Engineer: I'm starting from an antibody Fv against a DUF2203 domain-containing protein from Archaea. Which surface does it cover? The sequences are below.

Target: MKKRYFTLEEAENLLPEISIKLNKLIRISKAIQLFNKVEIDYEDEFEFITQEINSRKSSHKLYYEFYALLEEVLNYGAIVKDLNFGLVDFYSKHNNKEIFLCWQLGENKIKYWHESDSGYDERKPIELLNKA

Starting binder, VH and VL: VH: EVQLQESGPSLVKPSQTLSLTCSVTGDSKDNDSWSWIRKFPGNKLEYMGYILFEDVALYHPSLKSRISITRDTSKNQYYLQLNSVTTEDTATYYCASEESFVWGAGTTVTVSS VL: DIVLTQSPATLSVTPGDSVSLSCRASQSVRSILHWYQQKSHESPRLLIKYASMRASGIPSRFSGSGSGTDFTLSINSVETEDFGMYFCQQIYGVFATFGGGTKLEIK

Analyst: Mostly a helical face, shared by both chains. It mixes positive charge (Lys24, Arg27, Lys30, Lys61) with greasy patches (Ile26, Ile28, Ala31, Phe35, Leu62) and an acidic spot at Glu65. VH lies over Ile28, Phe35 and Leu62, while VL sits around Asn23, Ile26 and Lys30. Binder residues always carry a VH or VL label here; unlabelled residues are the target's. Numbering runs sequentially along each chain. Nothing has been measured in a laboratory: structures and binding outcomes alike are computational predictions.

Engineer: What happens to binding if we go with VH Y50K and F53Y, both in CDR-H2, plus VL S52T in CDR-L2?

Analyst: It is predicted to get much weaker, so the working design stays as it is. VH Tyr50 packs on Arg27, but Lys50 finds no steady contact. VH Phe53 covers Ile28, Lys61, Leu62 and Glu65; Tyr53 keeps only Glu65. VL Ser52 grazes Gly106 and Asn108, and Thr52 loses even that. Placing lysine's positive charge near Arg27 probably hurts, though the swaps can't be separated.

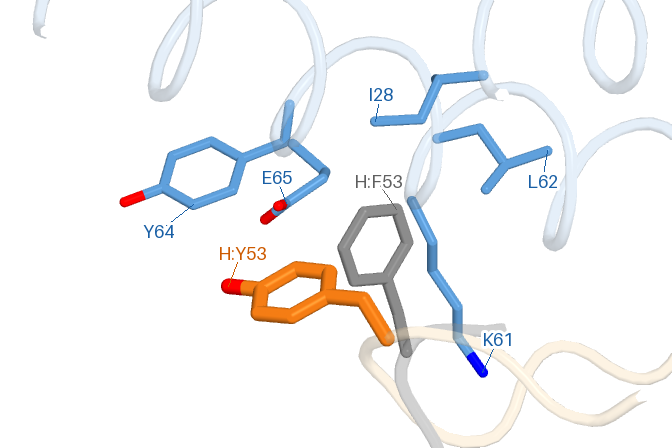
VH F53Y with Ile28, Lys61, Leu62, Tyr64 and Glu65; the old side chain is gray, the new one orange and the target blue. The close-ups each come from a single predicted structure, whose polar contacts are dashed; the text goes by what most predictions agree on, which may be fewer bonds.

Engineer: Would it be possible for you to tell me how binding shifts, if at all, with the VH D30V (CDR-H1), VL I32G (CDR-L1) and VL Y92L (CDR-L3) variant?

Analyst: It shifts downward, by prediction, and the working design is kept. VL Ile32 packs on Asn23 and Ile26, and Gly32 reaches neither. VL Tyr92 packs on Ile26 and Lys30, where Leu92 makes only slight contact. VH Val30 does little more than Asp30, which has no steady contact. The likeliest cost is the lost hydrophobic cover over Ile26.

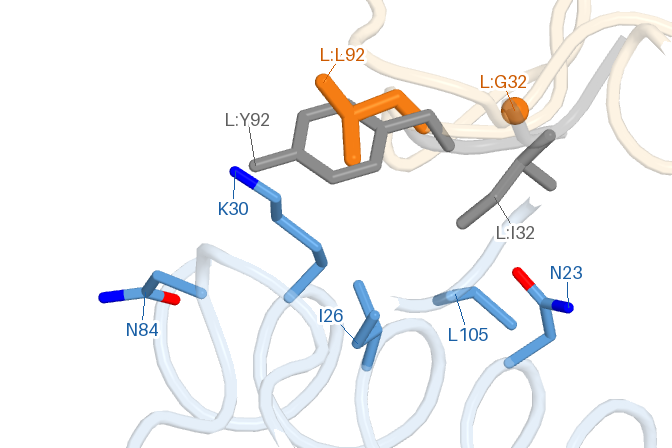
VL Y92L and I32G with Asn23, Ile26, Lys30, Asn84 and Leu105.

Engineer: True or false: compared with the working design, VH F53G and V56A in CDR-H2, with VL F95V in CDR-L3, change binding very little.

Analyst: False; binding is predicted to deteriorate sharply, and none of the swaps is kept. VH Phe53 and Val56 together cover Ile28, Phe35, Ser58, Lys61, Leu62 and Glu65, and VL Phe95 packs on Leu34. For the variant, the model settles on no reliable placement, so its new contacts can't be read. All three swaps remove hydrophobic bulk, which may be the problem.

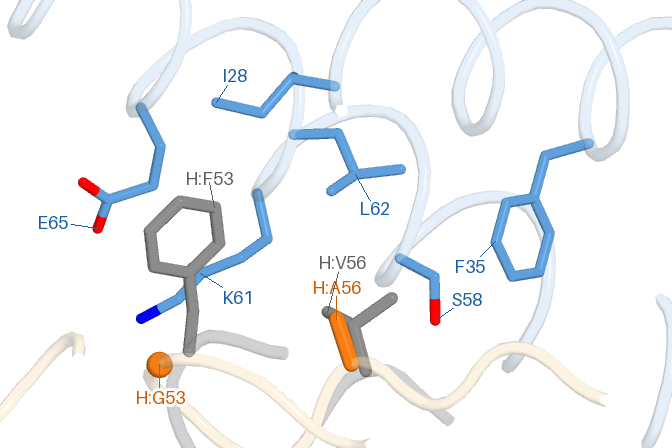
VH F53G and V56A, laid onto the earlier design's pose, with Ile28, Phe35, Ser58, Lys61, Leu62 and Glu65.

Engineer: What happens to binding if we go with VH L52F in CDR-H2, VL I32D in CDR-L1 and VL G93I in CDR-L3?

Analyst: It gets weaker, according to the model, and the working design is unchanged. VH Phe52 gains ground, packing on Ile28 and Leu62 where Leu52 only grazes them. VL Asp32, however, loses the packing of Ile32 on Asn23 and Ile26. VL Ile93 swaps a slight touch on Arg27 for one on Lys30. A charged side chain is probably a poor replacement for a greasy one beside Ile26.

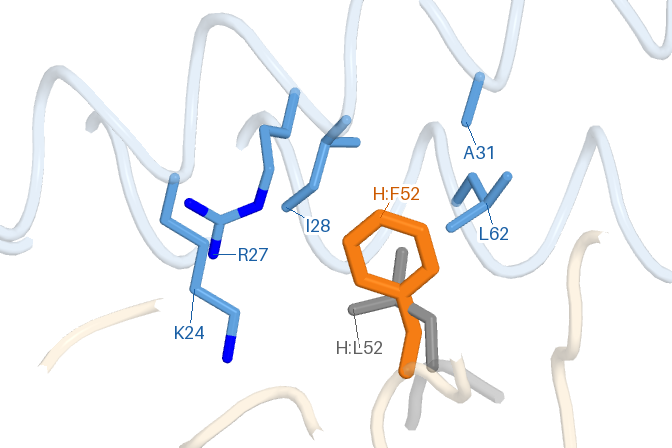
VH L52F with Lys24, Arg27, Ile28, Ala31 and Leu62.

Engineer: Would it be possible for you to tell me how binding shifts, if at all, with VH L58D in CDR-H2, VL S52A in CDR-L2 and VL V94Y in CDR-L3?

Analyst: It shifts downward in the predictions, so the working design stands. VH Asp58 forms a salt bridge with Lys30 but gives up Leu58's packing on Ala31 and Phe35. VL Tyr94 adds an H-bond to Lys30 while still packing there, and VL Ala52 loses Ser52's light touch on Gly106 and Asn108. The whole pose moves, and VH Asp32 loses its salt bridge with Lys24. The new polar contacts apparently don't repay those losses.

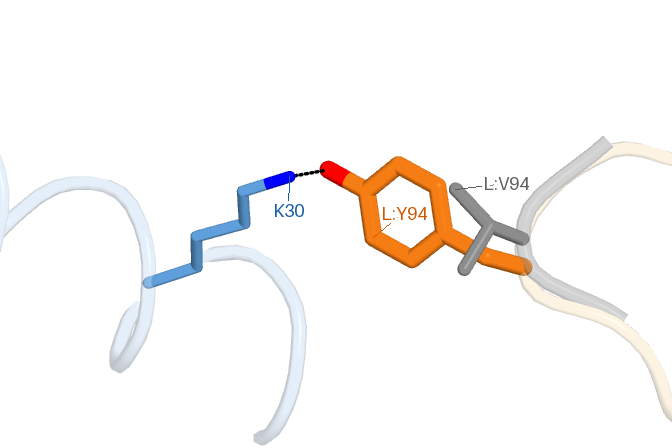
VL V94Y with Lys30, the old binder laid onto the new pose.

Engineer: True or false: compared with the working design, VH S33N in CDR-H1, VL Y50S in CDR-L2 and VL Y92F in CDR-L3 change binding very little.

Analyst: False; binding is expected to deteriorate, and the swaps are dropped. VL Tyr50 both H-bonds to and packs on Asn23, while Ser50 has no steady contact. VL Phe92 makes a backbone H-bond to Lys30 in place of Tyr92's packing on Ile26 and Lys30. VH Asn33 grazes Arg27 just as Ser33 does. Serine is probably too small to replace tyrosine at VL 50.

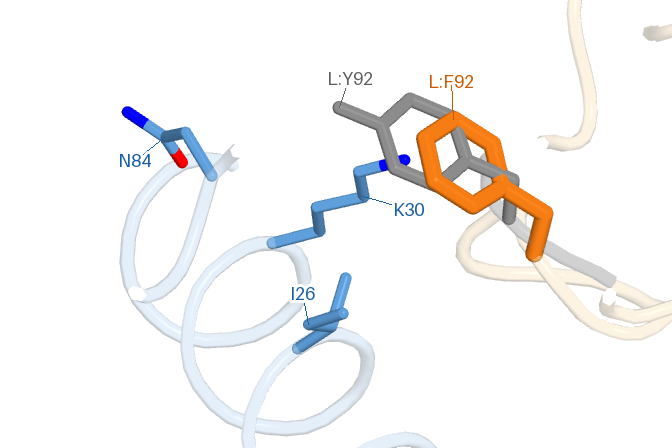
VL Y92F with Ile26, Lys30 and Asn84.

Engineer: What happens to binding if we go with VH L58F in CDR-H2 and VH E98Q in CDR-H3?

Analyst: It is predicted to become much weaker, and the working design remains. VH Leu58 packs on Ala31 and Phe35, and VH Glu98 lies close to Arg27 with only slight contact. The variant has no dependable modelled placement, so the contacts can't say which swap is at fault. Losing a negative charge near Arg27 is one plausible reason.

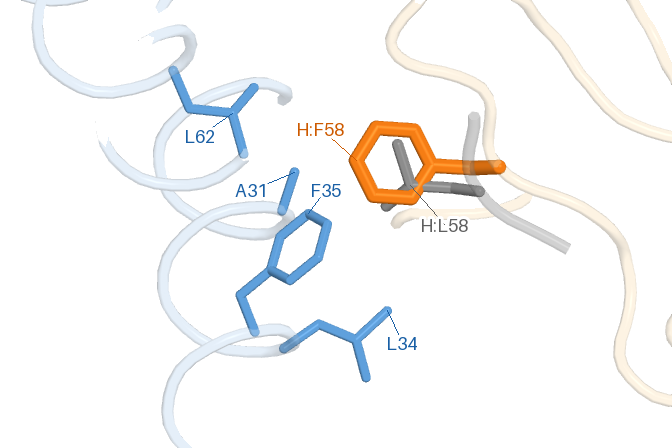
VH L58F with Ala31, Leu34, Phe35 and Leu62.

Engineer: Would it be possible for you to tell me how binding shifts, if at all, with VH Y50L and F53L in CDR-H2 and VL Y92N in CDR-L3?

Analyst: It doesn't shift appreciably, by prediction, and the working design is retained. VH Leu50 only brushes Arg27, and VH Leu53 keeps Glu65 but loses Ile28, Lys61 and Leu62. VL Asn92 trades packing on Ile26 and Lys30 for a backbone H-bond to Lys30. Small gains elsewhere, such as VL Val94 packing on Ala31, may offset the losses.

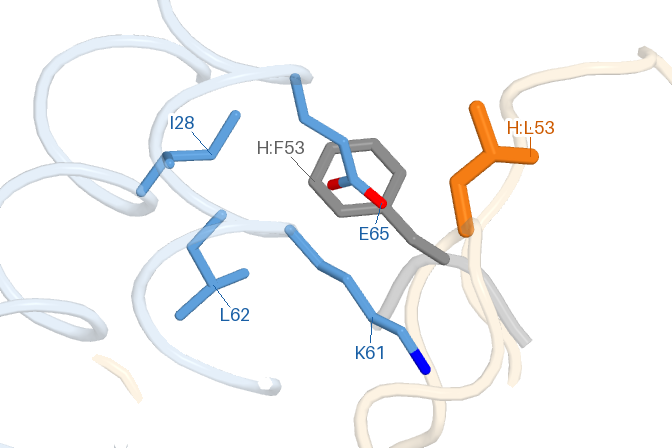
VH F53L with Ile28, Lys61, Leu62 and Glu65.

Engineer: True or false: compared with the working design, VH N31R in CDR-H1 and VH F53A in CDR-H2 change binding very little.

Analyst: False; binding is predicted to improve, and both swaps join the working design. VH Asn31 has no steady contact, whereas Arg31 forms a salt bridge with Glu65, packs on Ala68 and makes a backbone H-bond to Lys24. VH Ala53 gives up nearly all of Phe53's packing, keeping a light touch on Glu65. VH Lys29 also gains a salt bridge with Glu17. The new charge pairing plausibly outweighs the lost bulk, though the pair is untested apart.

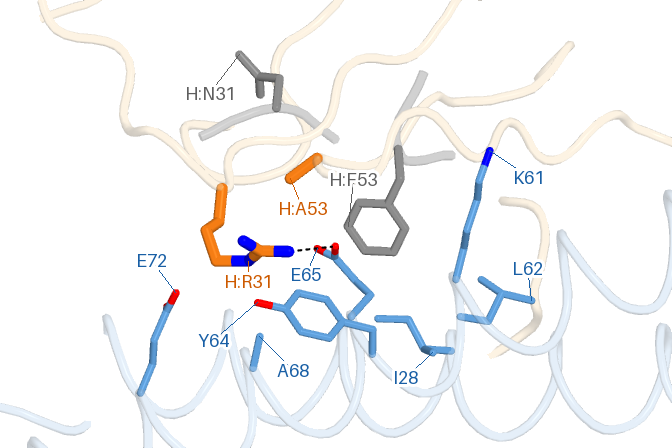
VH F53A and N31R with Ile28, Lys61, Leu62, Tyr64, Glu65, Ala68 and Glu72.

Engineer: What happens to binding if we go with VH E54L in CDR-H2, VL R30L in CDR-L1 and VL G93D in CDR-L3?

Analyst: It improves in the predictions, and all three swaps are carried forward. VH Leu54 keeps Glu54's packing on Lys61 and Tyr64 without putting a negative charge near Glu65. VL Leu30 still packs on Phe85 but loses Arg30's H-bonds to the backbone of Asn84 and Phe85. VL Asp93 keeps Gly93's backbone H-bond to Arg27. Relief of the repulsion at Glu65 is a reasonable explanation, but not an isolated one.

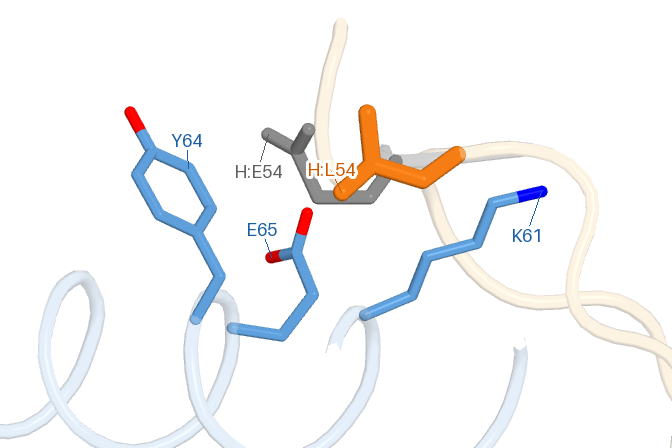
VH E54L with Lys61, Tyr64 and Glu65.

Engineer: Would it be possible for you to tell me how binding shifts, if at all, with VH E99M in CDR-H3 and VL S31W and I32Y in CDR-L1?

Analyst: It shifts downward, as modelled, and the working design doesn't change. VH Met99 packs on Ile20 and Lys24 but can't keep Glu99's salt bridge with Lys24. VL Trp31 adds Gln104 to Ser31's packing on Gly106, and VL Tyr32 adds Ile26 to Ile32's Asn23 and Leu105. More aromatic contact evidently isn't enough here; the lost charge pair may be why.

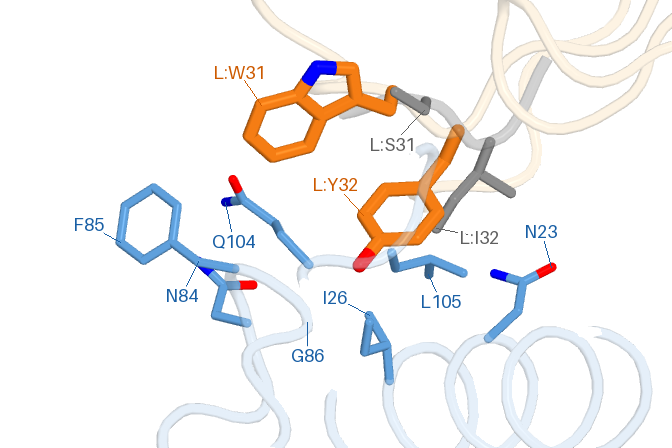
VL I32Y and S31W with Asn23, Ile26, Asn84, Phe85, Gly86, Gln104 and Leu105.

Engineer: True or false: compared with the working design, VH D32W in CDR-H1 and VL I91Q in CDR-L3 change binding very little.

Analyst: True, by prediction, so the working design is left alone. VH Trp32 touches Lys24 as lightly as Asp32 does. VL Gln91 replaces Ile91's backbone H-bond to Asn23 with a side-chain one, and both residues pack on Arg27. One H-bond for another would fit a level result.

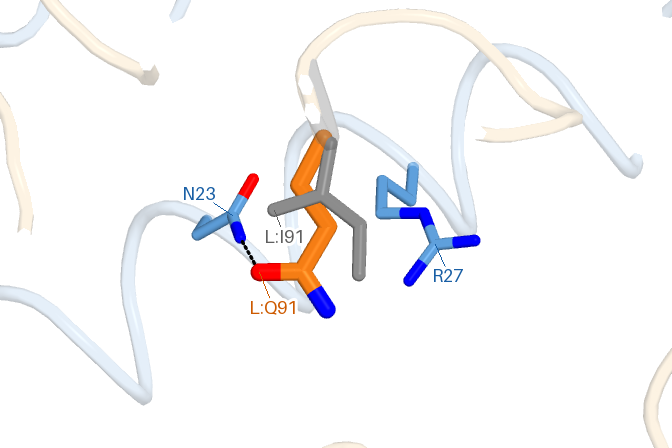
VL I91Q with Asn23 and Arg27.

Engineer: What happens to binding if we go with VH Y50M in CDR-H2 and VL I32V in CDR-L1?

Analyst: Nothing much; it's predicted to be roughly unchanged, and the swaps aren't adopted. VH Met50 packs on Arg27 as Tyr50 does. VL Val32 stays on Leu105 but loses Ile32's packing on Asn23. Both replacements remain uncharged and hydrophobic, which probably explains the small effect.

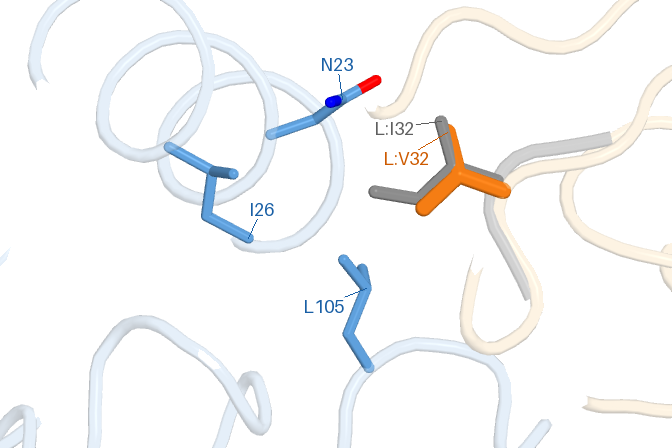
VL I32V with Asn23, Ile26 and Leu105.

Engineer: Would it be possible for you to tell me how binding shifts, if at all, with VH Y50N in CDR-H2 and VL I91T in CDR-L3?

Analyst: It shifts upward, by prediction, and both swaps enter the working design. VL Thr91 keeps Ile91's backbone H-bond to Asn23 and packing on Arg27, then adds a side-chain H-bond to Asn23. VH Asn50 only skims Arg27, where Tyr50 packs. The extra H-bond is the likelier benefit, but the two swaps arrive together.

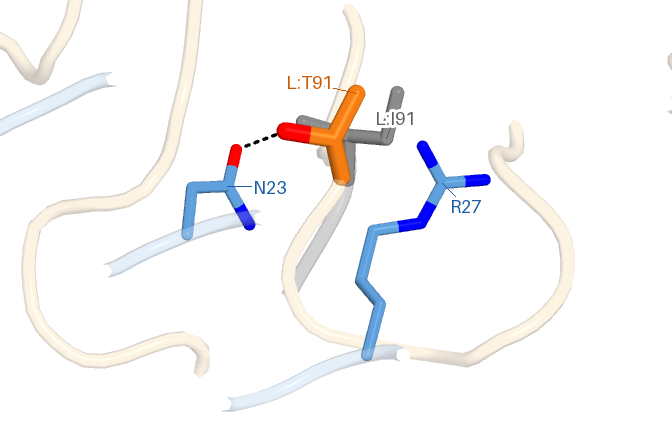
VL I91T with Asn23 and Arg27.

Engineer: True or false: compared with the working design, VH L58F in CDR-H2, VL S31G in CDR-L1 and VL Y50F in CDR-L2 change binding very little.

Analyst: True, as far as the model can tell, and the working design holds. VH Phe58 keeps Leu58's packing on Ala31 and Phe35 and adds Leu62, so phenylalanine can fit here in this context. VL Gly31 grazes Leu105 and Gly106 like Ser31. VL Phe50 loses Tyr50's H-bonds to Asn23 and the backbone of Ser19, yet still packs on Ser19, Ile20, Asn23 and Leu105. The ring may matter more than the hydroxyl.

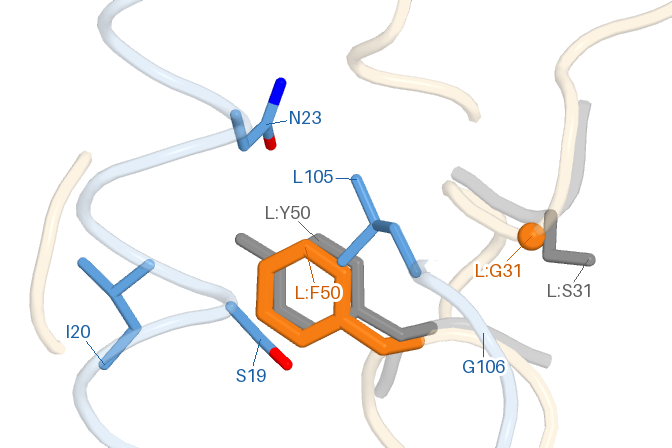
VL Y50F and S31G with Ser19, Ile20, Asn23, Leu105 and Gly106.

Engineer: What happens to binding if we go with VH L52I in CDR-H2 and VL Y50Q in CDR-L2?

Analyst: It gets weaker, on the computed ranking, and neither swap is kept. VL Gln50 retains Tyr50's H-bond to the backbone of Ser19 and packing on Ser19, but loses Ile20, Asn23 and Leu105. VH Ile52 gives up Leu52's packing on Ile28 for a slight touch on Leu62. Glutamine has no aromatic ring to cover that VL patch, a likely part of the cost.

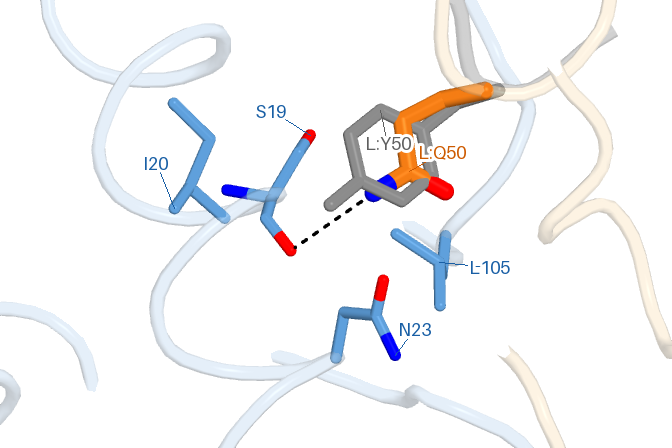
VL Y50Q with Ser19, Ile20, Asn23 and Leu105.

Engineer: Would it be possible for you to tell me how binding shifts, if at all, with VL T91Q, D93R and V94Y, all in CDR-L3?

Analyst: It shifts downward, by prediction, and the working design stays put. VL Gln91 keeps a side-chain H-bond to Asn23 but loses Thr91's backbone one. VL Arg93 loses Asp93's backbone H-bond to Arg27 and merely grazes Arg27 and Lys30. VL Tyr94 keeps its backbone H-bond to Arg27 and packs on Arg27, Ala31 and Leu34, but no longer on Lys30. Adding positive charge beside Arg27 and Lys30 is a probable fault.

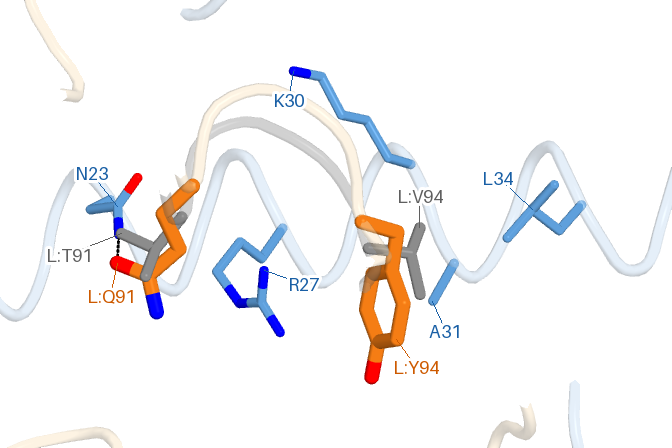
VL V94Y and T91Q with Asn23, Arg27, Lys30, Ala31 and Leu34.

Engineer: So which design comes out best overall?

Analyst: The one carrying VH N31R, Y50N, F53A and E54L with VL R30L, I91T and G93D. Its predicted binding is far better than the starting design's.

Final binder, VH and VL: VH: EVQLQESGPSLVKPSQTLSLTCSVTGDSKDRDSWSWIRKFPGNKLEYMGNILALDVALYHPSLKSRISITRDTSKNQYYLQLNSVTTEDTATYYCASEESFVWGAGTTVTVSS VL: DIVLTQSPATLSVTPGDSVSLSCRASQSVLSILHWYQQKSHESPRLLIKYASMRASGIPSRFSGSGSGTDFTLSINSVETEDFGMYFCQQTYDVFATFGGGTKLEIK

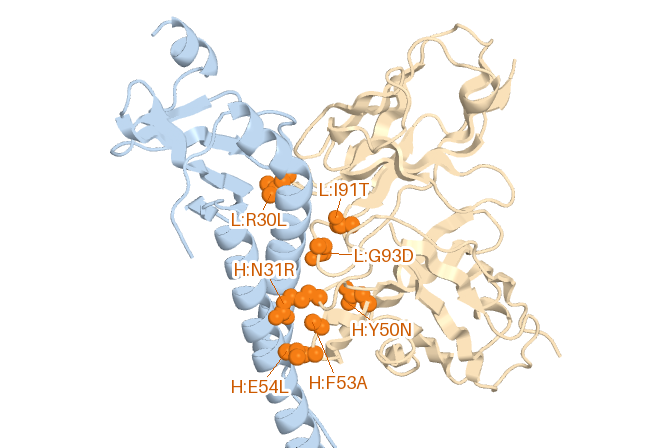
The whole final complex, target pale blue and binder pale orange, with the side chains that differ from the start as orange spheres.

Engineer: What does this target want from a binder?

Analyst: The predictions favor matching its charges first. VH Arg31 pairs with Glu65 and Glu72, and VH Lys29 with Glu17. VH Glu98 and Glu99 pair with Arg27 and Lys24; replacing either coincides with weaker predicted binding, though always alongside other swaps.

Between those charges, it favors fitted hydrophobic contact. In VH, that means leucine at 52, 54 and 58, with phenylalanine also tolerated at 58, and valine at 56. VH 53 can be small once Arg31 is present. VH 50 accepts several uncharged side chains, while lysine appears only in a much weaker variant.

In VL, position 50 favors an aromatic ring over Ile20, Asn23 and Leu105; serine and glutamine both appear in weaker variants. Position 32 suits isoleucine or valine, and 91 suits threonine, which H-bonds to Asn23. Valine at 94 looks safer than tyrosine, which appears in two weaker variants.

What to avoid is extra positive charge near Arg27 and Lys30, negative charge near Glu65, and polar replacements that uncover greasy patches. Most of these swaps were tried in groups, so treat each lesson as a lead, not a proven rule.